The binder covers a surface of strands, flanked by helices and a short loop, on a DUF6894 domain-containing protein from Alphaproteobacteria. Exposed backbone lies here beside nonpolar and charged side chains.

Target sequence: MPHYHLNIYNGHGDTPDAEGRDFPDQAAAHEQAIAGIRSMLSEEALTGAIDLCGRIEIVADDGAIVAVVPFSDAVAIRSPHPPA

The starting antibody Fv: VH: QVQLVESGGGVVQPGRSLRLSCAASGFTVSLFYLHWVRQAPGKGLEWVALISPDGDEKYYADSVKGRFTISRDNSKNTVYLQVNTLRAEDTALYYCARAIVYSNIDYAGSLLYWGQGTLVTVSS VL: QSVLTQPPSVSAAPGQMVTISCSGSSSIIGNNYISWYQHLPGTAPKLLIYDDSTRLSGIPDRFSGSKSGTSVTLGITGLQTGDEADYYCGTWDISLGVAVFGGGTKLTVL

Computed backbone of the complex, before any changes:
């Protein structure tokens, strides 16, 4: 099972995942990153804001960035005012 | 370790064909958009083609439309570029490159991993 | 010519700062995310900046990206001789179905 670290980068600085975790595959790591972002945004929304400025970097044990998951990938935002 | 390894380049006459291959290791290619990008001698980078993770969407530069075909075999973790009706201006080092994000078309053009390239020389 | 325009060359001394511009139409620049690449001779291109200004982890903070109007800019401070390379901006336009690179900028560190 591949081992990945899900490191969070947002407007409050870095939140490294020092221990990491084993995943069945890369798609499972991606789904965990999405779920983590949704959890963070839903808690933030309770205080009246949603800040999509951020990302999770999925990183292997050798330090290689496997993929980036922008916070905007975790949610769909529909505005009441259509863009021009 | 994430790697992309290109192969299949060579010296060919105008009008001939080659099949370029890009073998991926250290990641699952079916999760990402992949690209071919080339650099002619003394020139800058030129985008050639890209393919969606499932292979259903393919996009080409105007300079290669109708002559080149991008494809993938996700069971072999490999992407291909069939280069037909080669011209002198197709002489270049051909890179395979992988998008930074999973399956997101908006960021498909941000290329995190690149191979070392395979050289195609079109010479009469 | 490229849809994205870069100066062909820039130069500065070690320790100084340079900026490299990338300009295009208001639609190509305004509607799309811009990436910056460093290309050292004999190596593969390296992604420095994506999403106009987001620096990947491991990229030194002396590299920065910004967007203003119809122009995007790569800034490099504290220049080192190892920064001597070709630099490319690049973007992907979904509506046109095309990706494009700028013509490239050769940075010389004197």
């Amino acid at each position: 099972m591949p081992h990945y670290h899900l490191n969070i980068y947002n407007g409050h600085g870095d939140t490294p995942d020092a221990e990491g975790r084993d995943f069945p595959d890369q798609a499972a790591a991606h789904e965990q990153a999405i779920a983590g972002i949704r959890s963070m945004l839903s808690e933030e929304a309770l205080t009246g804001a949603i800040d999509l400025c951020g990302r999770i970097e999925i990183v292997a044990d050798d330090g290689a960035i496997v993929a980036v998951v922008p916070f905007s990938d975790a949610v769909a935002i529909r505005s009441p005012h259509p863009p021009a | 370790q994430v790697q992309l390894v290109e192969s299949g380049g060579g010296v060919v006459q105008p009008g001939r064909s080659l099949r370029l291959s890009c073998a991926a290791s250290g990641f699952t290619v079916s999760l990402f958009y992949l690209h071919w990008v080339r650099q002619a001698p003394g020139k800058g980078l030129e985008w050639v083609a890209l393919i969606s993770p499932d292979g259903d969407e393919k996009y080409y530069a105007d300079s290669v439309k109708g002559r080149f075909t991008i494809s993938r075999d996700n069971s072999k973790n490999t992407v291909y570029l069939q280069v037909n009706t080669l011209r002198a201006e197709d002489t270049a080092l051909y890179y395979c490159a992988r998008a930074i994000v999973y399956s997101n078309i908006d960021y498909a053009g941000s290329l995190l991993y690149w191979g070392q390239g395979t050289l195609v020389t079109v010479s009469s | 010519q490229s849809v994205l325009t870069q100066p062909p060359s820039v130069s500065a001394a070690p320790g100084q700062m340079v900026t490299i511009s990338c300009s295009g139409s208001s639609s190509i620049i305004g509607n799309n995310y811009i990436s910056w690449y460093q290309h050292l001779p004999g190596t593969a291109p390296k992604l420095l900046i994506y999403d106009d200004s987001t620096r990947l982890s491991g990229i030194p903070d002396r590299f920065s990206g910004s967007k203003s109007g119809t122009s995007v800019t790569l800034g490099i401070t504290g220049l080192q001789t190892g920064d001597e390379a070709d630099y490319y901006c690049g973007t992907w336009d979904i509506s046109l179905g095309v990706a494009v690179f700028g013509g490239g900028t050769k940075l010389t560190v004197l």

Residues are numbered sequentially along each chain, not by an antibody convention. All structures and binding effects here are computed, and only experiments could confirm them.

Heavy CDR-H3 starts out lying along the target strand from V66 to P70, where heavy R98 hydrogen-bonds to the V66 backbone. Heavy CDR-H1 meets target Q26 and A27, and light CDR-L2 reaches target Y9, R55 and E57.

The first mutant combines heavy I100L and Y102F. Heavy I100 packs on target V68 and pairs with its backbone, while heavy Y102 rests against target Q26, H30, I58 and A67 and hydrogen-bonds to the Q26 backbone. The modelled interaction gets stronger, and both swaps are kept. Leucine preserves the old contacts, phenylalanine trades target Q26 for V69, and light L56 gains target I65. A ring without a hydroxyl may suit this largely nonpolar patch, though either swap could be responsible.

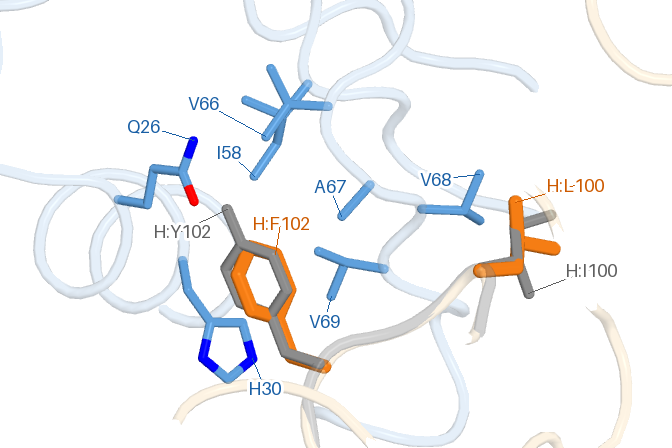
Heavy Y102F and I100L near target H30, I58, A67, V68 and V69, with old side chains gray, new ones orange and target residues blue. Each close-up shows one of several predicted models, with close polar atoms joined by dashes; the text counts only contacts that most of the models share.

Next come heavy F27Y, T28V and N104Q. Heavy F27 grazes target Q26, heavy T28 bonds to it through backbone, and heavy N104 hydrogen-bonds to target D73. This mutant is predicted to bind worse. The first two positions keep their contacts, but glutamine merely packs on target D73, perhaps too long to place its amide well.

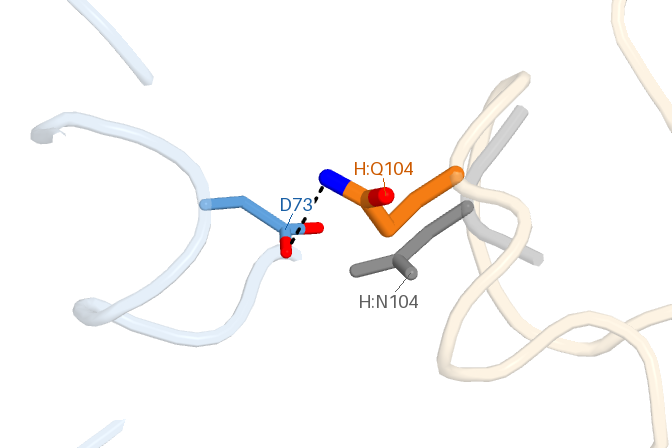
Heavy N104Q beside target D73.

Heavy G26H, F32N and L112V alter a backbone hydrogen bond to target Q26 and packing on target A67 and I65, respectively. The modelled interaction gets much weaker. No reliable pose emerges, so lost nonpolar bulk is only a possible explanation.

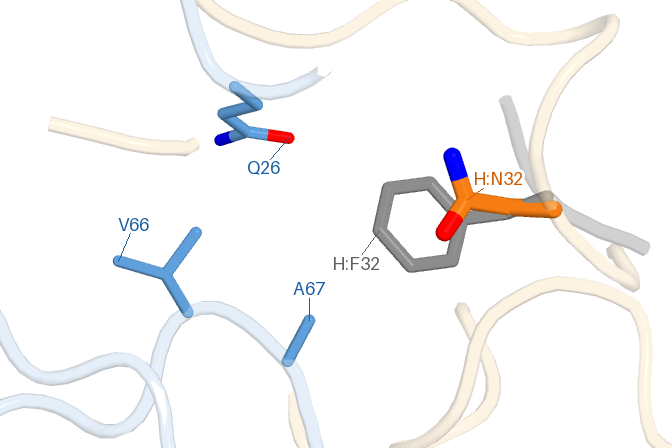
Heavy F32N with target Q26, V66 and A67.

Heavy F32L changes the same ring over target A67, together with light Y50R, whose tyrosine brushes target R55 and V68. Predicted binding is far worse, and the placement is uncertain. Leucine may not replace a flat ring, and arginine could repel target R55.

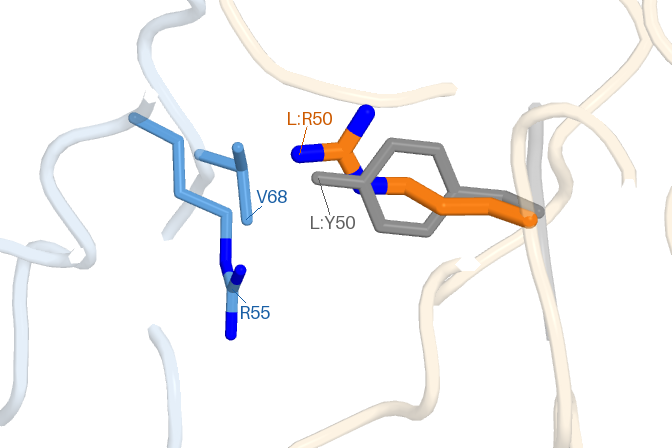
Light Y50R, laid onto the earlier design's pose, with target R55 and V68.

Heavy Y33D changes a residue with no steady target contact, and light T54S one that packs on target R55. The mutant is predicted to bind better and becomes the best design so far. Serine only skims target R55, but light Y50 now hydrogen-bonds to target R55 and E57, and heavy T28 packs on target Q26. Backbone bonds from heavy G26 and light R55 and S57 disappear. The smaller serine may let the light chain resettle, although the aspartate could act indirectly.

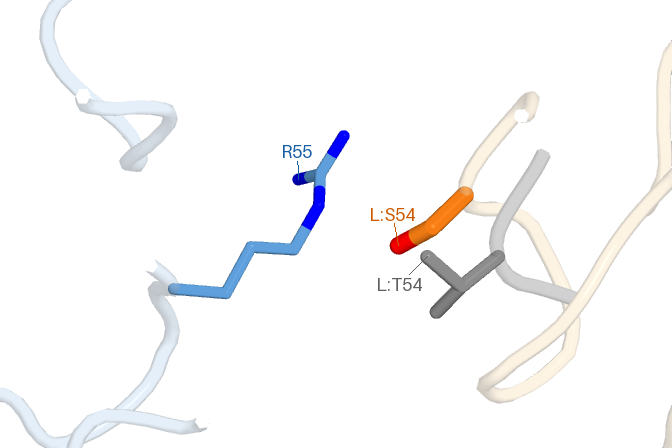
Light T54S beside target R55.

Now take heavy E57N and Y113F with light S57N. Heavy E57 has no steady contact, heavy Y113 hydrogen-bonds to the target I65 backbone, and light S57 bonds to target Y9 and E57 while packing on I65. The modelled interaction weakens. Phenylalanine, lacking a hydroxyl, just grazes target I65, and the light asparagine only brushes target V59 and G63. The lost hydrogen bonds are a likely cost.

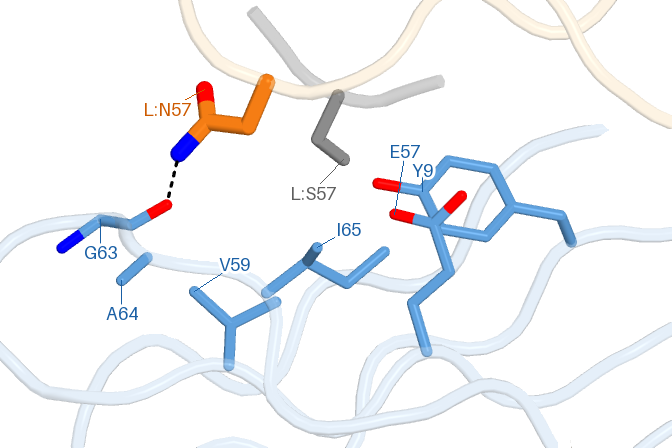
Light S57N among target Y9, E57, V59, G63 and I65.

Heavy L100I and F102L change the residues on target V68 and on the patch of target H30, I58, A67 and V69. The prediction is far worse binding, with no dependable pose. Since the starting design accommodates isoleucine, suspicion falls on losing the ring.

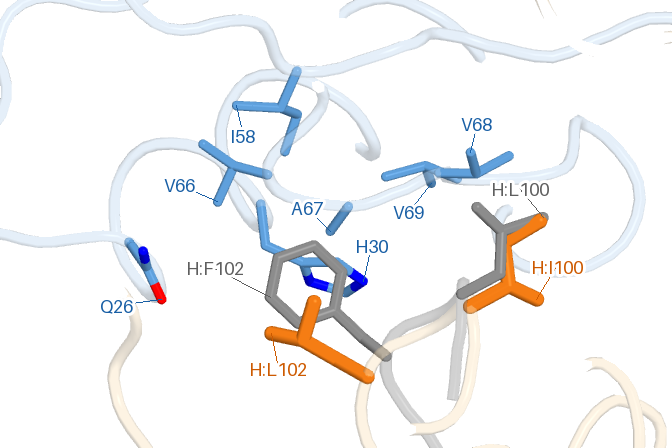
Heavy F102L and L100I near target H30, I58, A67, V68 and V69.

Heavy Y113F and light S57N return as a pair, replacing the hydroxyls that bond to target I65 and to target Y9 and E57. This mutant is predicted to bind worse than the best design so far. Asparagine packs on target I65 and phenylalanine brushes I65 and V66, but neither makes a hydrogen bond. The decline therefore does not require heavy E57N.

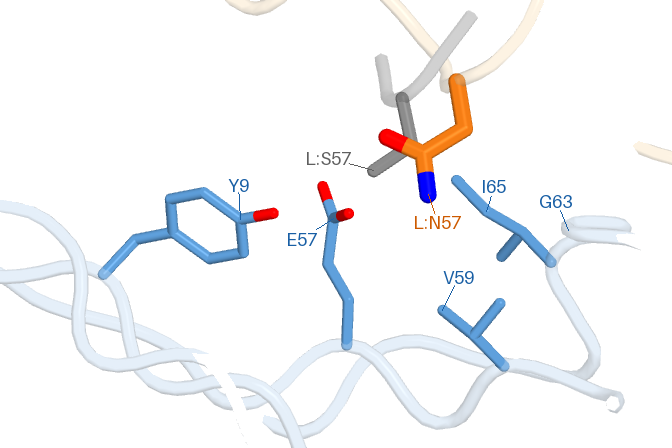
Light S57N with target Y9, E57 and I65.

Another mutant joins heavy L34M, V101T and Y113F. Heavy L34 has no steady contact, heavy V101 packs on target V68 and P70, and heavy Y113 bonds to target I65. The modelled interaction becomes much weaker. Threonine keeps only target P70, phenylalanine shifts to target V66, and light Y50 loses target E57, though some earlier backbone bonds return. The missing tyrosine bond may contribute, but the contacts do not explain so large a drop.

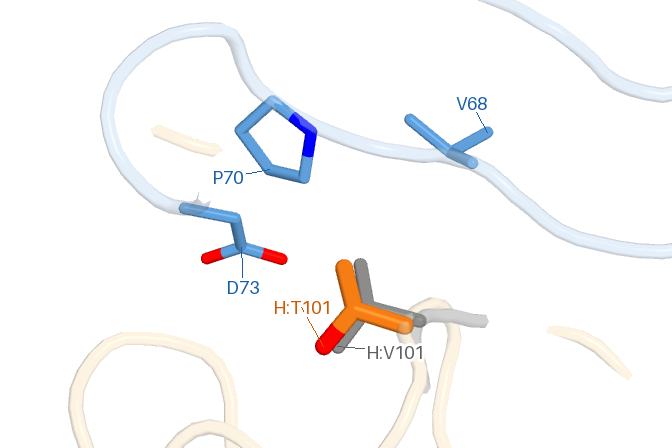
Heavy V101T with target V68, P70 and D73.

Heavy F102D alters the ring on target H30, I58, A67 and V69, and light Y50F alters the tyrosine bonded to target R55 and E57. Binding is predicted to be far worse, and the complex cannot be placed with confidence. Burying a charge against nonpolar residues is probably costly, as may be losing the hydroxyl.

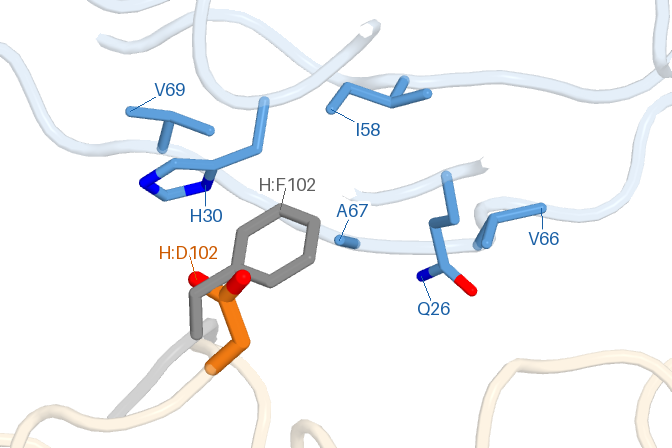
Heavy F102D near target H30, I58, A67 and V69.

Consider heavy L31T, S103G and Y113F. Heavy L31 packs on target Q26 and A27, heavy S103 has no steady partner, and heavy Y113 bonds to target I65. The modelled interaction weakens sharply. Threonine makes no steady contact, heavy T28 loses target Q26, and phenylalanine again lies on target V66. Heavy G26 and F102 pick up target Q26, apparently without compensating for the looser hold on that helix.

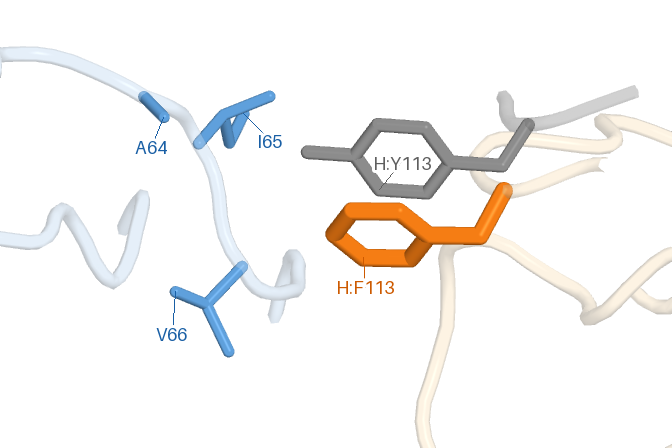
Heavy Y113F with target A64, I65 and V66.

Heavy L31E and V101S, with light T54 restored by S54T, change residues that pack on target Q26 and A27, pack on target V68 and P70, and skim target R55, respectively. The mutant is predicted to bind much worse. Glutamate retains only target A27, and serine hardly reaches the target. Threonine packs on target R55 again, while light Y50 loses its hydrogen bonds, supporting a link between those two light positions. Reduced nonpolar packing probably adds to the loss.

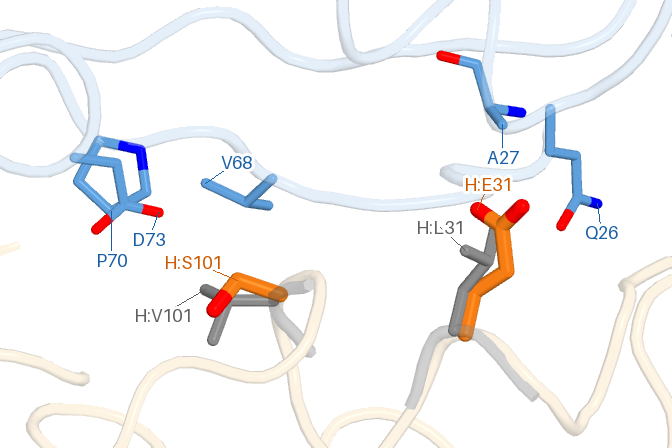
Heavy L31E and V101S near target Q26, A27, V68 and P70.

Heavy F32H replaces the ring on target A67, and light R55Y replaces an arginine that grazes target R55 and E57. The modelled interaction is far weaker, with no trustworthy pose. Every replacement of heavy F32 fares this way, suggesting a need for a large nonpolar ring, though none is tested alone.

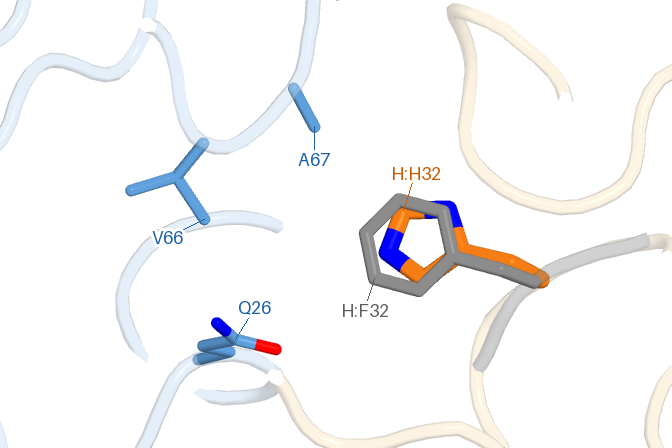
Heavy F32H with target Q26, V66 and A67.

Light L56F and S57R enlarge neighbors that both pack on target I65, the serine also bonding to target Y9 and E57. Predicted binding is much worse. No convincing pose is found, and crowding is one plausible cause.

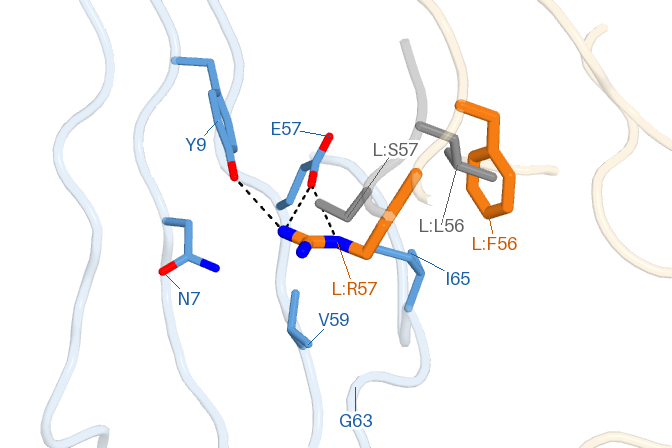
Light S57R and L56F near target Y9, E57 and I65.

Heavy P53G and light V98R change residues without steady target contacts, alongside heavy V101T, whose valine packs on target V68 and P70. The modelled interaction gets stronger, and all three swaps are carried forward. Threonine keeps target P70, light S54 gains a hydrogen bond to target R55, and heavy N104 stops packing on target D73 but stays bonded to it. Glycine and arginine make no steady contact and may act through loop shape or charge. Heavy V101T also appears in a much weaker mutant, so it cannot simply take the credit.

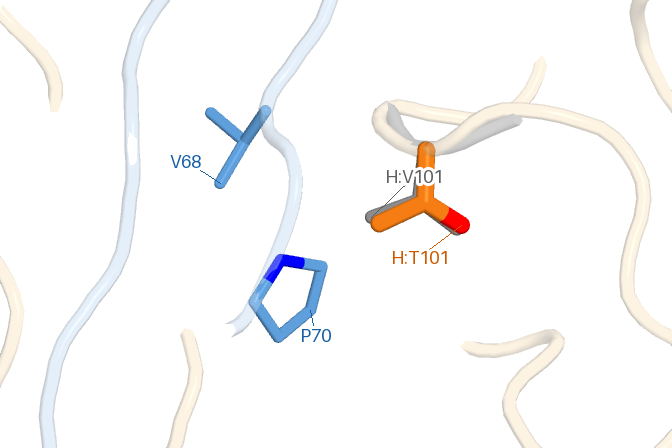
Heavy V101T beside target V68 and P70.

On this background, heavy L111F changes a residue without steady contact, and light S57N a serine that now only brushes target Y9, E57 and I65. The mutant is predicted to bind worse. Asparagine bonds to the target G63 backbone and packs on I65, while phenylalanine gains no steady partner. These contacts leave the decline unexplained.

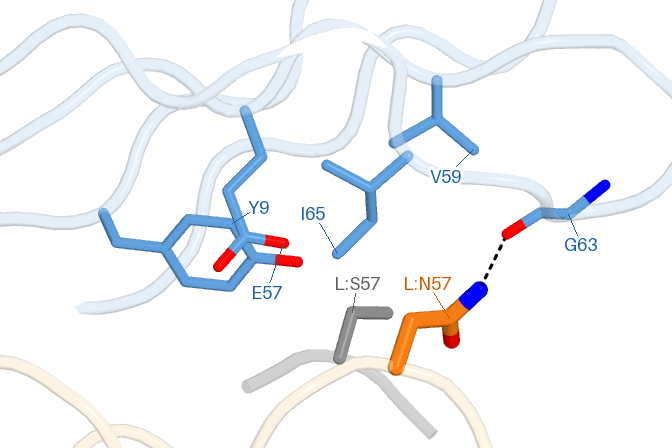
Light S57N with target Y9, E57, G63 and I65.

Heavy Y113F is paired again with light S57N, replacing the tyrosine bonded to target I65 and the lightly touching serine. The modelled interaction gets weaker. Asparagine bonds to target G63 and heavy T101 gains target V68, but the bond to target I65 goes, as does that of heavy T28 to target Q26. Those losses may outweigh the gains.

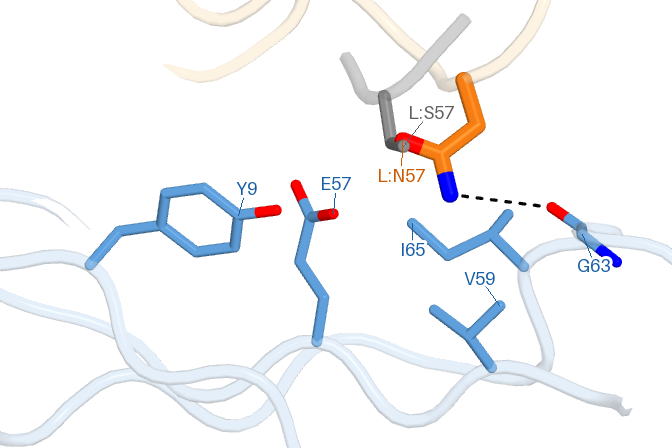
Light S57N among target Y9, E57, V59, G63 and I65.

Heavy F27M and light S57G change residues that graze target Q26 and target Y9, E57 and I65, respectively. Predicted binding is worse. Both new residues still touch only lightly, and heavy G26 regains target Q26, while light S54 loses its bond to target R55. Glycine may loosen that light-chain loop.

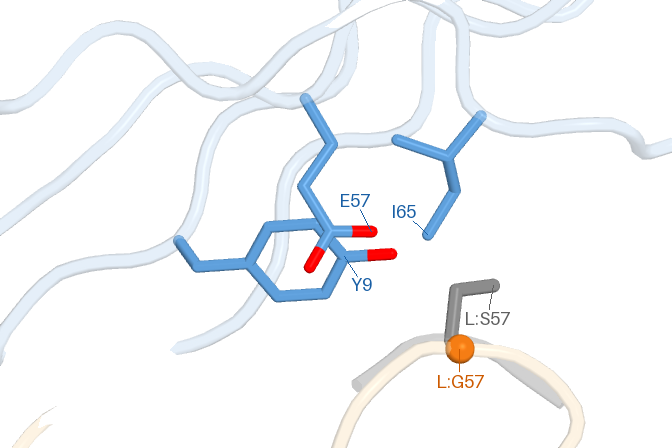
Light S57G with target Y9, E57 and I65.

The best design overall carries heavy Y33D, P53G, I100L, V101T and Y102F with light T54S and V98R. It is predicted to bind far better than the start, with moderate confidence in its interface.

Final sequence: VH: QVQLVESGGGVVQPGRSLRLSCAASGFTVSLFDLHWVRQAPGKGLEWVALISGDGDEKYYADSVKGRFTISRDNSKNTVYLQVNTLRAEDTALYYCARALTFSNIDYAGSLLYWGQGTLVTVSS VL: QSVLTQPPSVSAAPGQMVTISCSGSSSIIGNNYISWYQHLPGTAPKLLIYDDSSRLSGIPDRFSGSKSGTSVTLGITGLQTGDEADYYCGTWDISLGRAVFGGGTKLTVL

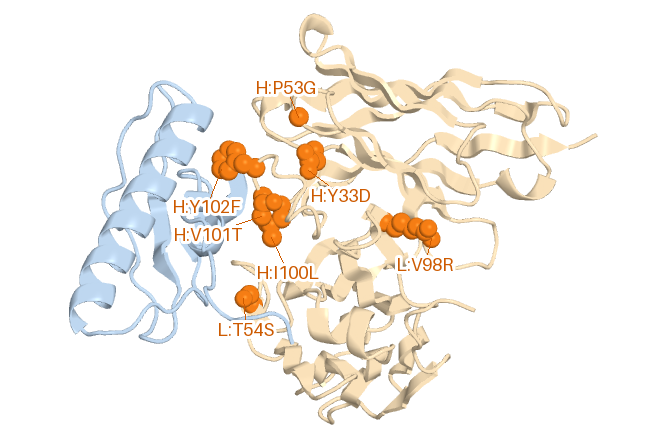
The whole final complex, with the target pale blue, the binder pale orange and side chains that differ from the start as orange spheres.

Against this target, the predictions favor nonpolar packing edged by hydrogen bonds. Phenylalanine suits heavy 102, against target H30, I58, A67 and V69, and heavy 32, over target A67. Leucines at heavy 31, 100 and 112 and light 56 cover target Q26 and A27, V68 and I65, while valine or threonine at heavy 101 covers target P70. Heavy R98, L100 and Y113 engage the target's exposed backbone, and heavy T28 holds target Q26. Charged target residues pair with neutral polar side chains: D73 with heavy N104, R55 with light S54, and both R55 and E57 with light Y50.

The predictions disfavor replacing either phenylalanine, making heavy 31 polar, removing the hydroxyl from heavy Y113 or light Y50, and exchanging light S57 for asparagine, arginine or glycine. Because every mutant combines swaps, these preferences remain inferences about individual positions.